Student: The target is a PTS sugar transporter from Actinomycetes: MATKAEKIVAGLGGIDNIEEVEGCITRLRTEVNDPELVDEAALKAAGAHGVVRMGTAVQVVIGTDADPIAAEIEDMM
The starting antibody Fv is: VH: QVQLVQSGAEVKKPGASVKVSCKAFGYTSTTRKIHWVRQAPGQGLEWVGWIDLNNGKTNYAQKFQGRVTMTRDTSISTAYMELSRLRSDDTAVYYCARFRFLDQPIVIWGQGTMVTVSS VL: DIQMTQSPSSVSASVGDRVTIACRASESISDRLNWYQQRPGKAPQLLIYAASNLGSGVPSRFSGSGSGTDFTLTINSLQPEDFATYYCQQKYSTRSTFGGGTKLEIK

Tutor: All structures and outcomes here come from computation, not from laboratory measurement.

Student: Numbering each chain sequentially, heavy-chain Arg100 lies against target Glu20 and forms a salt bridge with it. What does R100G do?

Tutor: The variant is predicted to bind more weakly, and its placement is uncertain. Glycine probably gives up useful packing and charge pairing while loosening the loop.

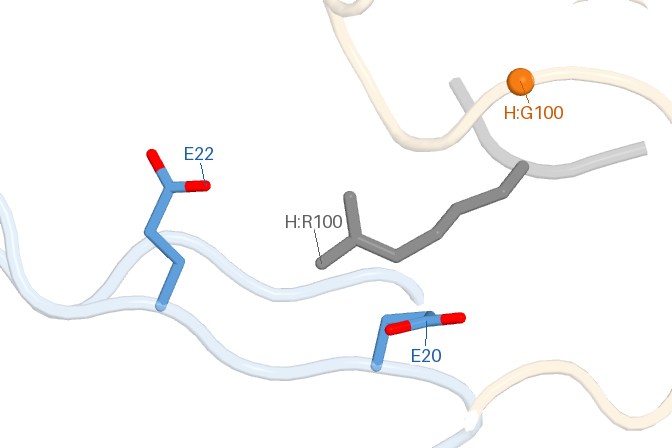
Heavy-chain R100G near target Glu20 and Glu22, with the old side chain gray, the new orange and target residues blue. In every panel, a dashed line is a polar contact in that particular model; a bond that most other predictions lack is treated as absent in the text.

Student: Light-chain Thr94 only grazes target Asn33 and Thr56. What about T94S?

Tutor: The modelled interface is essentially unchanged, so threonine stays. Serine makes the same marginal contacts.

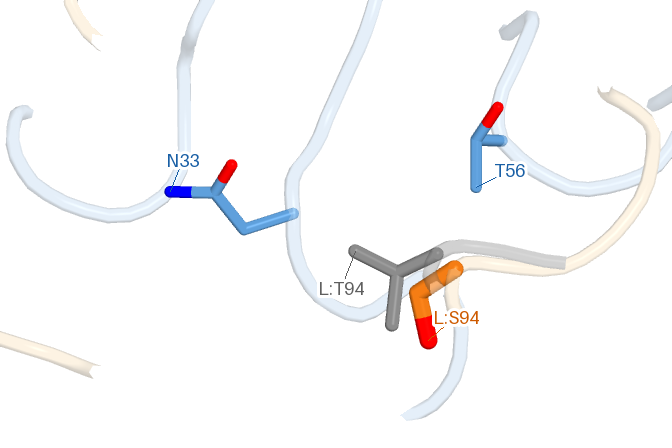
Light-chain T94S near target Asn33 and Thr56.

Student: Heavy-chain Lys33 rests on target Glu19, forms a salt bridge there and hydrogen-bonds to target Asn33. How does K33Q fare?

Tutor: It is predicted to bind more tightly and becomes the baseline. Glutamine keeps the packing and hydrogen bond without the salt bridge. Heavy-chain Asp52 gains a hydrogen bond to target Asn33, and heavy-chain Asp103 a backbone bond to target Glu22. A shorter, neutral side chain may let this polar network settle better.

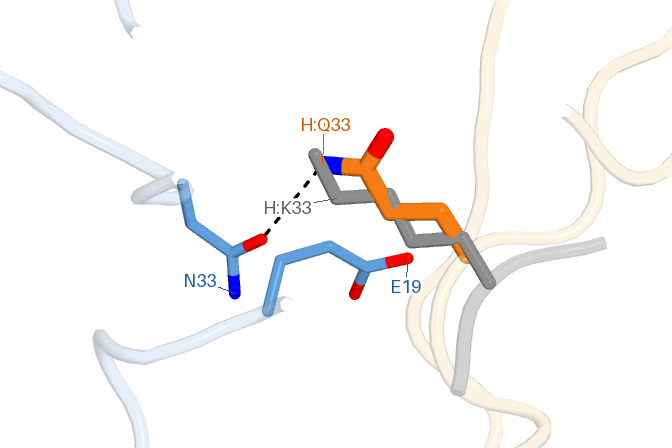
Heavy-chain K33Q near target Glu19 and Asn33.

Student: Light-chain Thr94 now hydrogen-bonds to the backbone of target Asn33. What does T94S do here?

Tutor: Predicted binding is about the same, and the baseline stands. Serine keeps that bond, presumably through its own hydroxyl.

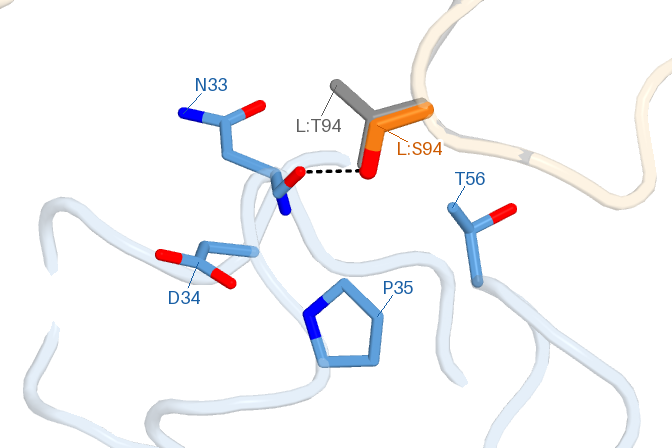
Light-chain T94S near target Asn33, Asp34, Pro35 and Thr56.

Student: Heavy-chain Trp50 presses against target Asn33. What happens with W50P?

Tutor: The modelled interface deteriorates. Proline makes no lasting target contact and, despite some new contacts elsewhere, heavy-chain Asp52 loses target Asn33 and heavy-chain Arg32 leaves target Glu19. Proline probably lacks the reach and may distort the backbone.

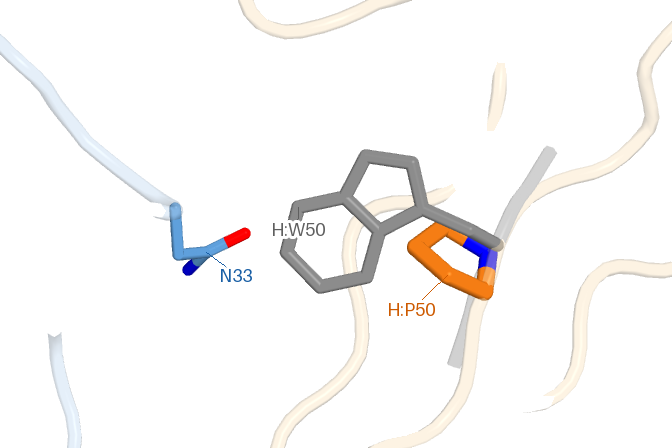
Heavy-chain W50P near target Asn33.

Student: And W50H, at that same tryptophan?

Tutor: Predicted binding hardly changes, so tryptophan remains. Histidine only brushes target Glu19 and Asn33, but hydrogen bonds rearrange: heavy-chain Gln33 switches to target Glu19, and heavy-chain Asn59 takes over from Asp52 at target Asn33. That may compensate for the smaller ring.

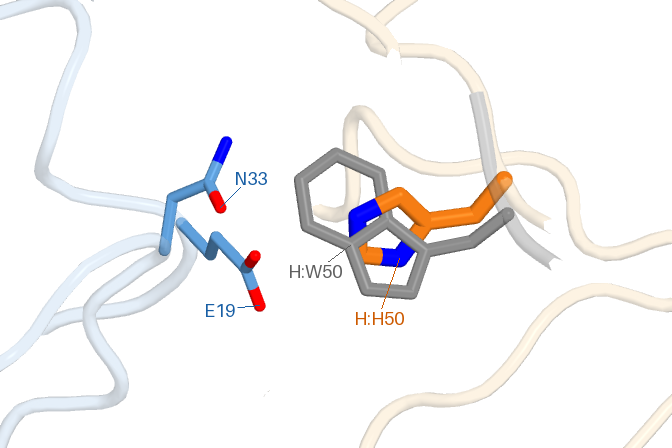
Heavy-chain W50H near target Glu19 and Asn33.

Student: Light-chain Tyr92 lies over target Met54 and Gly55, and its backbone hydrogen-bonds to that of target Thr56. What follows from Y92S?

Tutor: The variant is predicted to bind far more weakly, with no reliable bound arrangement. Serine is probably too small to cover the surface under the ring.

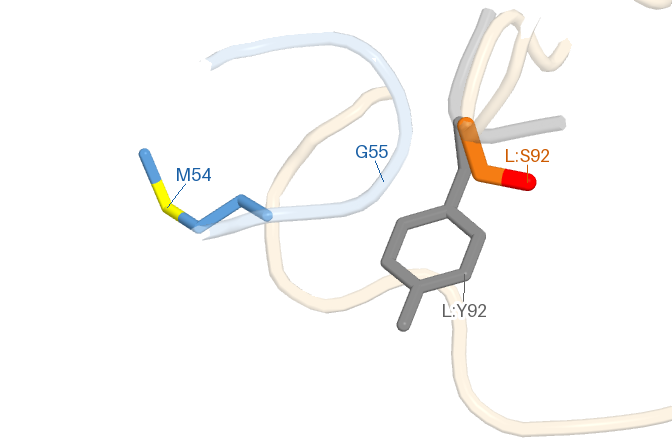
Light-chain Y92S, overlaid on the baseline pose, near target Met54 and Gly55.

Student: Heavy-chain Gln33 touches target Glu19 and hydrogen-bonds to target Asn33. What about Q33Y?

Tutor: The modelled interface deteriorates. Tyrosine contacts both residues and keeps the bond, but heavy-chain Asp52 loses target Asn33, and heavy-chain Asn55 loses the backbone of target Asp16. Other contacts appear, including a salt bridge from heavy-chain Arg32 to target Asp16, so the cause is unclear; the ring may displace its neighbours.

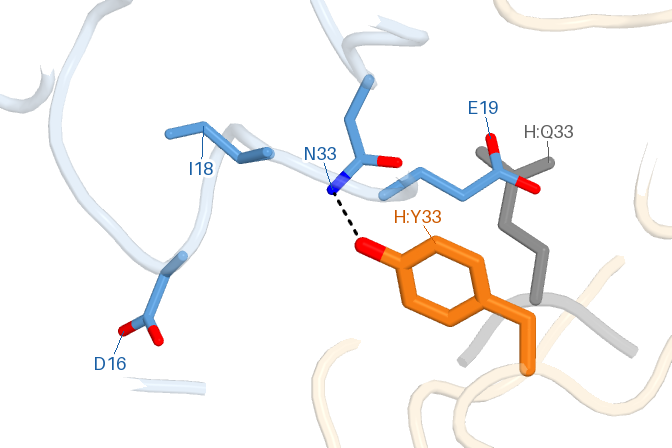
Heavy-chain Q33Y near target Asp16, Ile18, Glu19 and Asn33.

Student: Back at light-chain Tyr92, over target Met54 and Gly55, what does Y92N do?

Tutor: Predicted binding is much weaker, and the antibody cannot be placed with confidence. As with serine, a small polar group seems unable to replace the broad aromatic face.

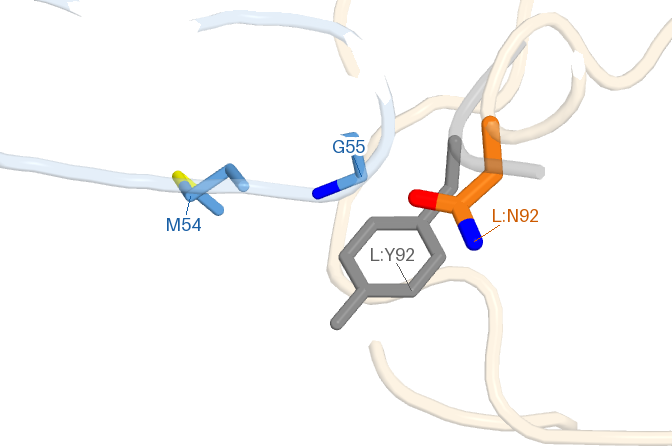
Light-chain Y92N near target Met54 and Gly55.

Student: Heavy-chain Asp52 hydrogen-bonds to target Asn33. How does D52N turn out?

Tutor: The modelled interface improves, and this mutation joins K33Q in the baseline. Asparagine keeps the bond and adds one to the backbone of target Asp16, while heavy-chain Gln33 settles against target Asn33. Heavy-chain Asn55 loses its bond to that backbone, and heavy-chain Arg100 its salt bridge to target Glu20. The amide likely helps by offering a hydrogen-bond donor and removing negative charge beside an acidic surface.

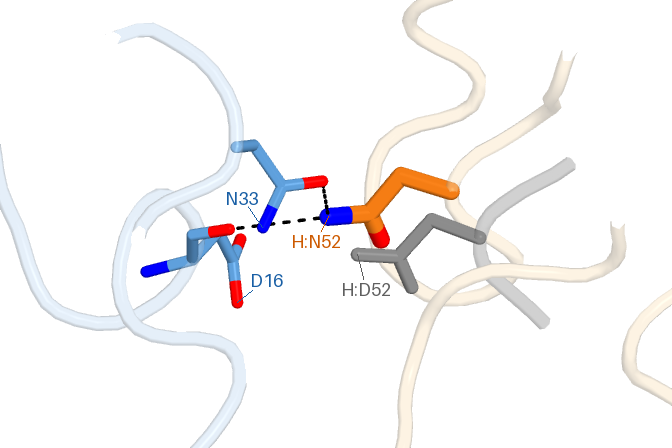
Heavy-chain D52N near target Asp16 and Asn33.

Student: Light-chain Thr94 still bonds to the backbone of target Asn33. What does T94S do on this baseline?

Tutor: Predicted binding stays level, and threonine is retained. Serine only skims target Asn33, Pro35 and Thr56, suggesting that the hydrogen bond contributes little.

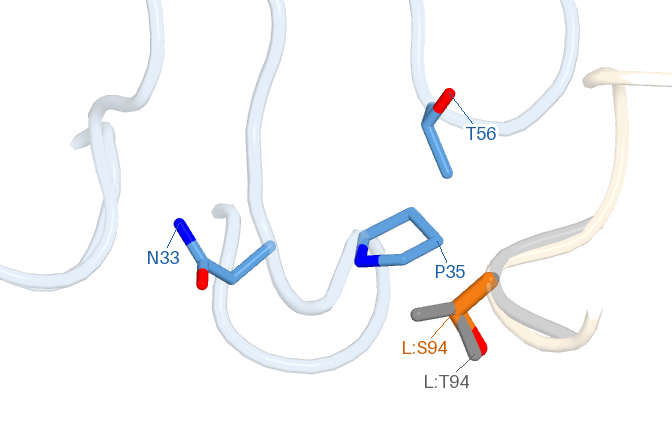
Light-chain T94S near target Asn33, Pro35 and Thr56.

Student: Heavy-chain Gln33 now sits against target Glu19 and Asn33, with a backbone hydrogen bond to the former and a side-chain bond to the latter. What about Q33E?

Tutor: The modelled interface deteriorates sharply, leaving no dependable pose. Glutamate has nearly the same shape, so repulsion from target Glu19 is the likely cause.

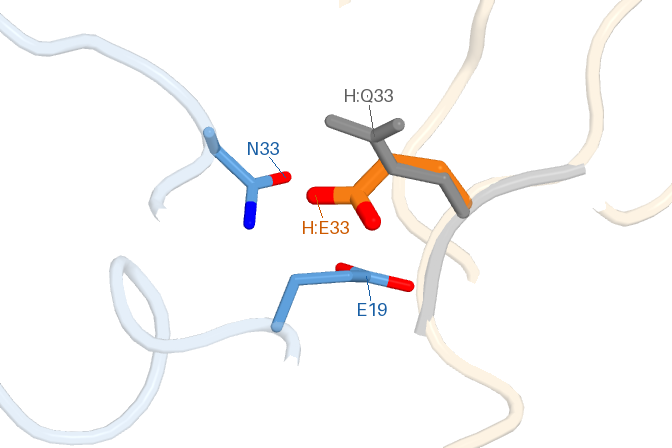
Heavy-chain Q33E, overlaid on the baseline pose, near target Glu19 and Asn33.

Student: Light-chain Arg32 forms a salt bridge with target Glu31, leans on target Met54 and Ala57, and hydrogen-bonds to target Thr56. What comes of R32K?

Tutor: It is predicted to bind about as tightly, and arginine stays. Lysine makes only faint contact with target Met54 and Ala57, and light-chain Lys91 loses its links to target Glu31 and Thr56. The contacts do not explain why this is tolerated.

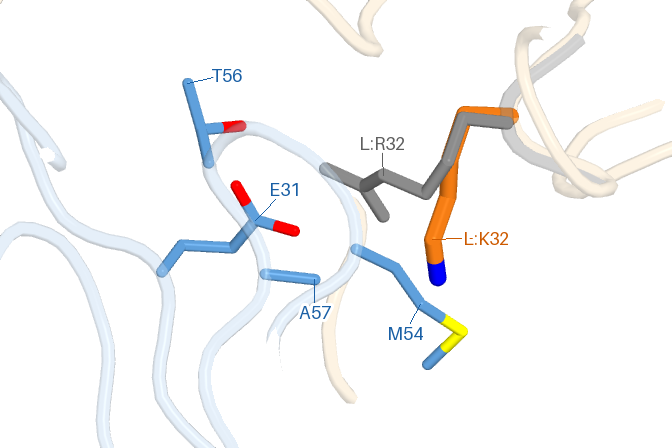
Light-chain R32K near target Glu31, Met54, Thr56 and Ala57.

Student: And R32Y, replacing the same arginine?

Tutor: Much weaker binding is predicted, with no trustworthy placement. Since lysine is tolerated, the site may need positive charge near target Glu31, or a flexible chain instead of a rigid ring.

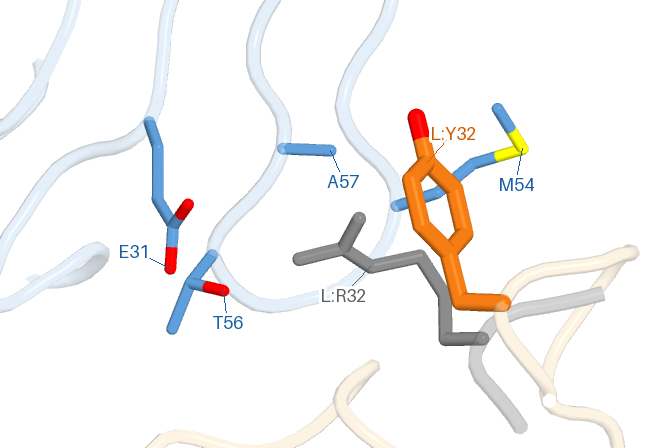
Light-chain R32Y near target Glu31, Met54, Thr56 and Ala57.

Student: What does T94G do to light-chain Thr94, with its bond to the backbone of target Asn33?

Tutor: The variant is predicted to bind more weakly. Glycine loses the bond and scarcely reaches target Thr56. Serine also loses it on this baseline without penalty, so extra loop flexibility may be the better explanation.

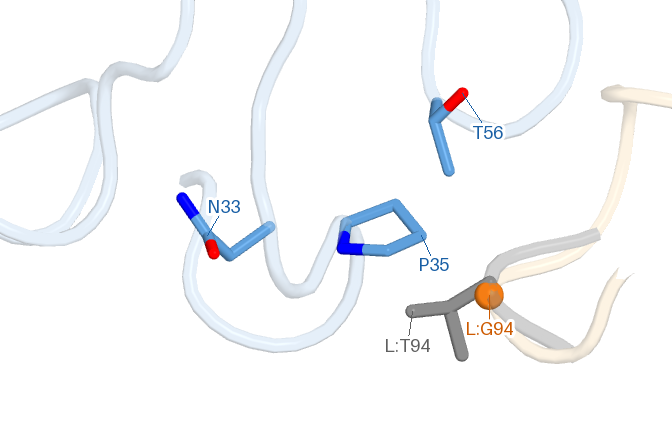
Light-chain T94G near target Asn33, Pro35 and Thr56.

Student: Heavy-chain Asn54 has only a glancing contact with target Asp16. What about N54D?

Tutor: The modelled interface deteriorates. Aspartate holds no stable contact, heavy-chain Asn52 loses its bonds to target Asp16 and Asn33, and heavy-chain Gln33 no longer rests against target Asn33. Repulsion from target Asp16 plausibly shifts the loop.

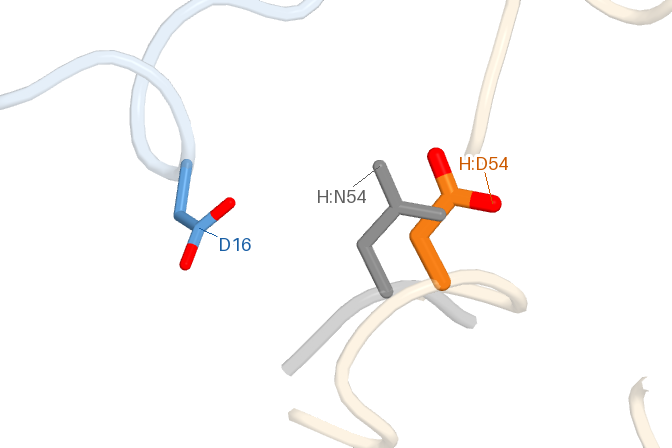
Heavy-chain N54D near target Asp16.

Student: Heavy-chain Gln33 engages target Glu19 and Asn33. What happens when Q33K restores the original lysine?

Tutor: It is predicted to bind far more weakly, and no convincing pose emerges. Lysine fits in the starting design, so context seems to matter: heavy-chain Asp52, now asparagine, may have balanced its charge.

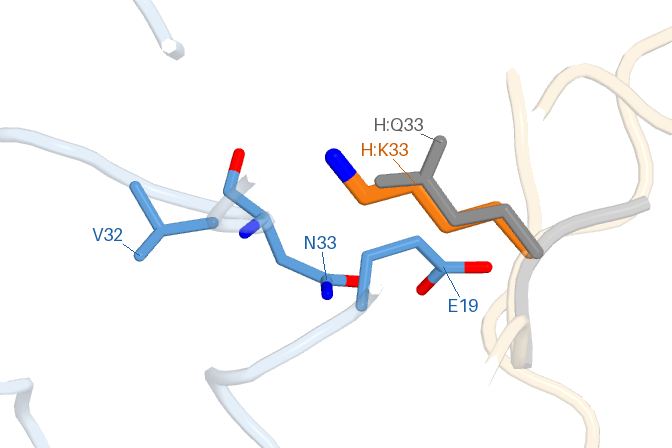
Heavy-chain Q33K, overlaid on the baseline pose, near target Glu19, Val32 and Asn33.

Student: Which design is best overall?

Tutor: Heavy-chain K33Q+D52N is predicted to bind far more tightly than the start, though confidence in its modelled interface is only moderate. Its sequence is: VH: QVQLVQSGAEVKKPGASVKVSCKAFGYTSTTRQIHWVRQAPGQGLEWVGWINLNNGKTNYAQKFQGRVTMTRDTSISTAYMELSRLRSDDTAVYYCARFRFLDQPIVIWGQGTMVTVSS VL: DIQMTQSPSSVSASVGDRVTIACRASESISDRLNWYQQRPGKAPQLLIYAASNLGSGVPSRFSGSGSGTDFTLTINSLQPEDFATYYCQQKYSTRSTFGGGTKLEIK

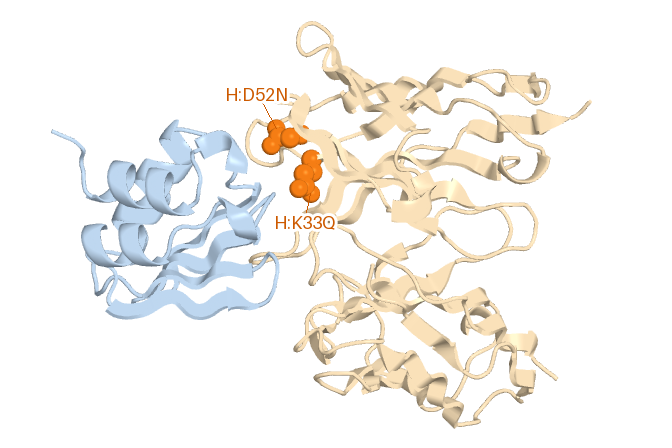
The final complex, with the target pale blue, the binder pale orange and the heavy-chain K33Q+D52N side chains as orange spheres.

Student: So what does this target want from a binder?

Tutor: The predictions favor neutral amides at heavy-chain positions 33 and 52, hydrogen-bonding with target Asp16, Glu19 and Asn33, and a tryptophan or histidine at heavy-chain position 50. They favor keeping heavy-chain Arg100 against target Glu20. Heavy-chain Leu102 also nestles among target Glu20, Val21, Arg29, Thr30 and Glu31, though no variant tests it.

On the light chain, they favor the Tyr92 ring over target Met54 and Gly55, a flexible positive residue at position 32 near target Glu31, and threonine or serine at 94.

They disfavor negative charge at heavy-chain 33, 52 or 54, tyrosine or lysine at heavy-chain 33, and proline at heavy-chain 50. The same goes for small polar residues at light-chain 92, tyrosine at light-chain 32, and glycine at heavy-chain 100 or light-chain 94. Even on this acidic surface, a well-placed neutral side chain can do better in the models than a salt bridge.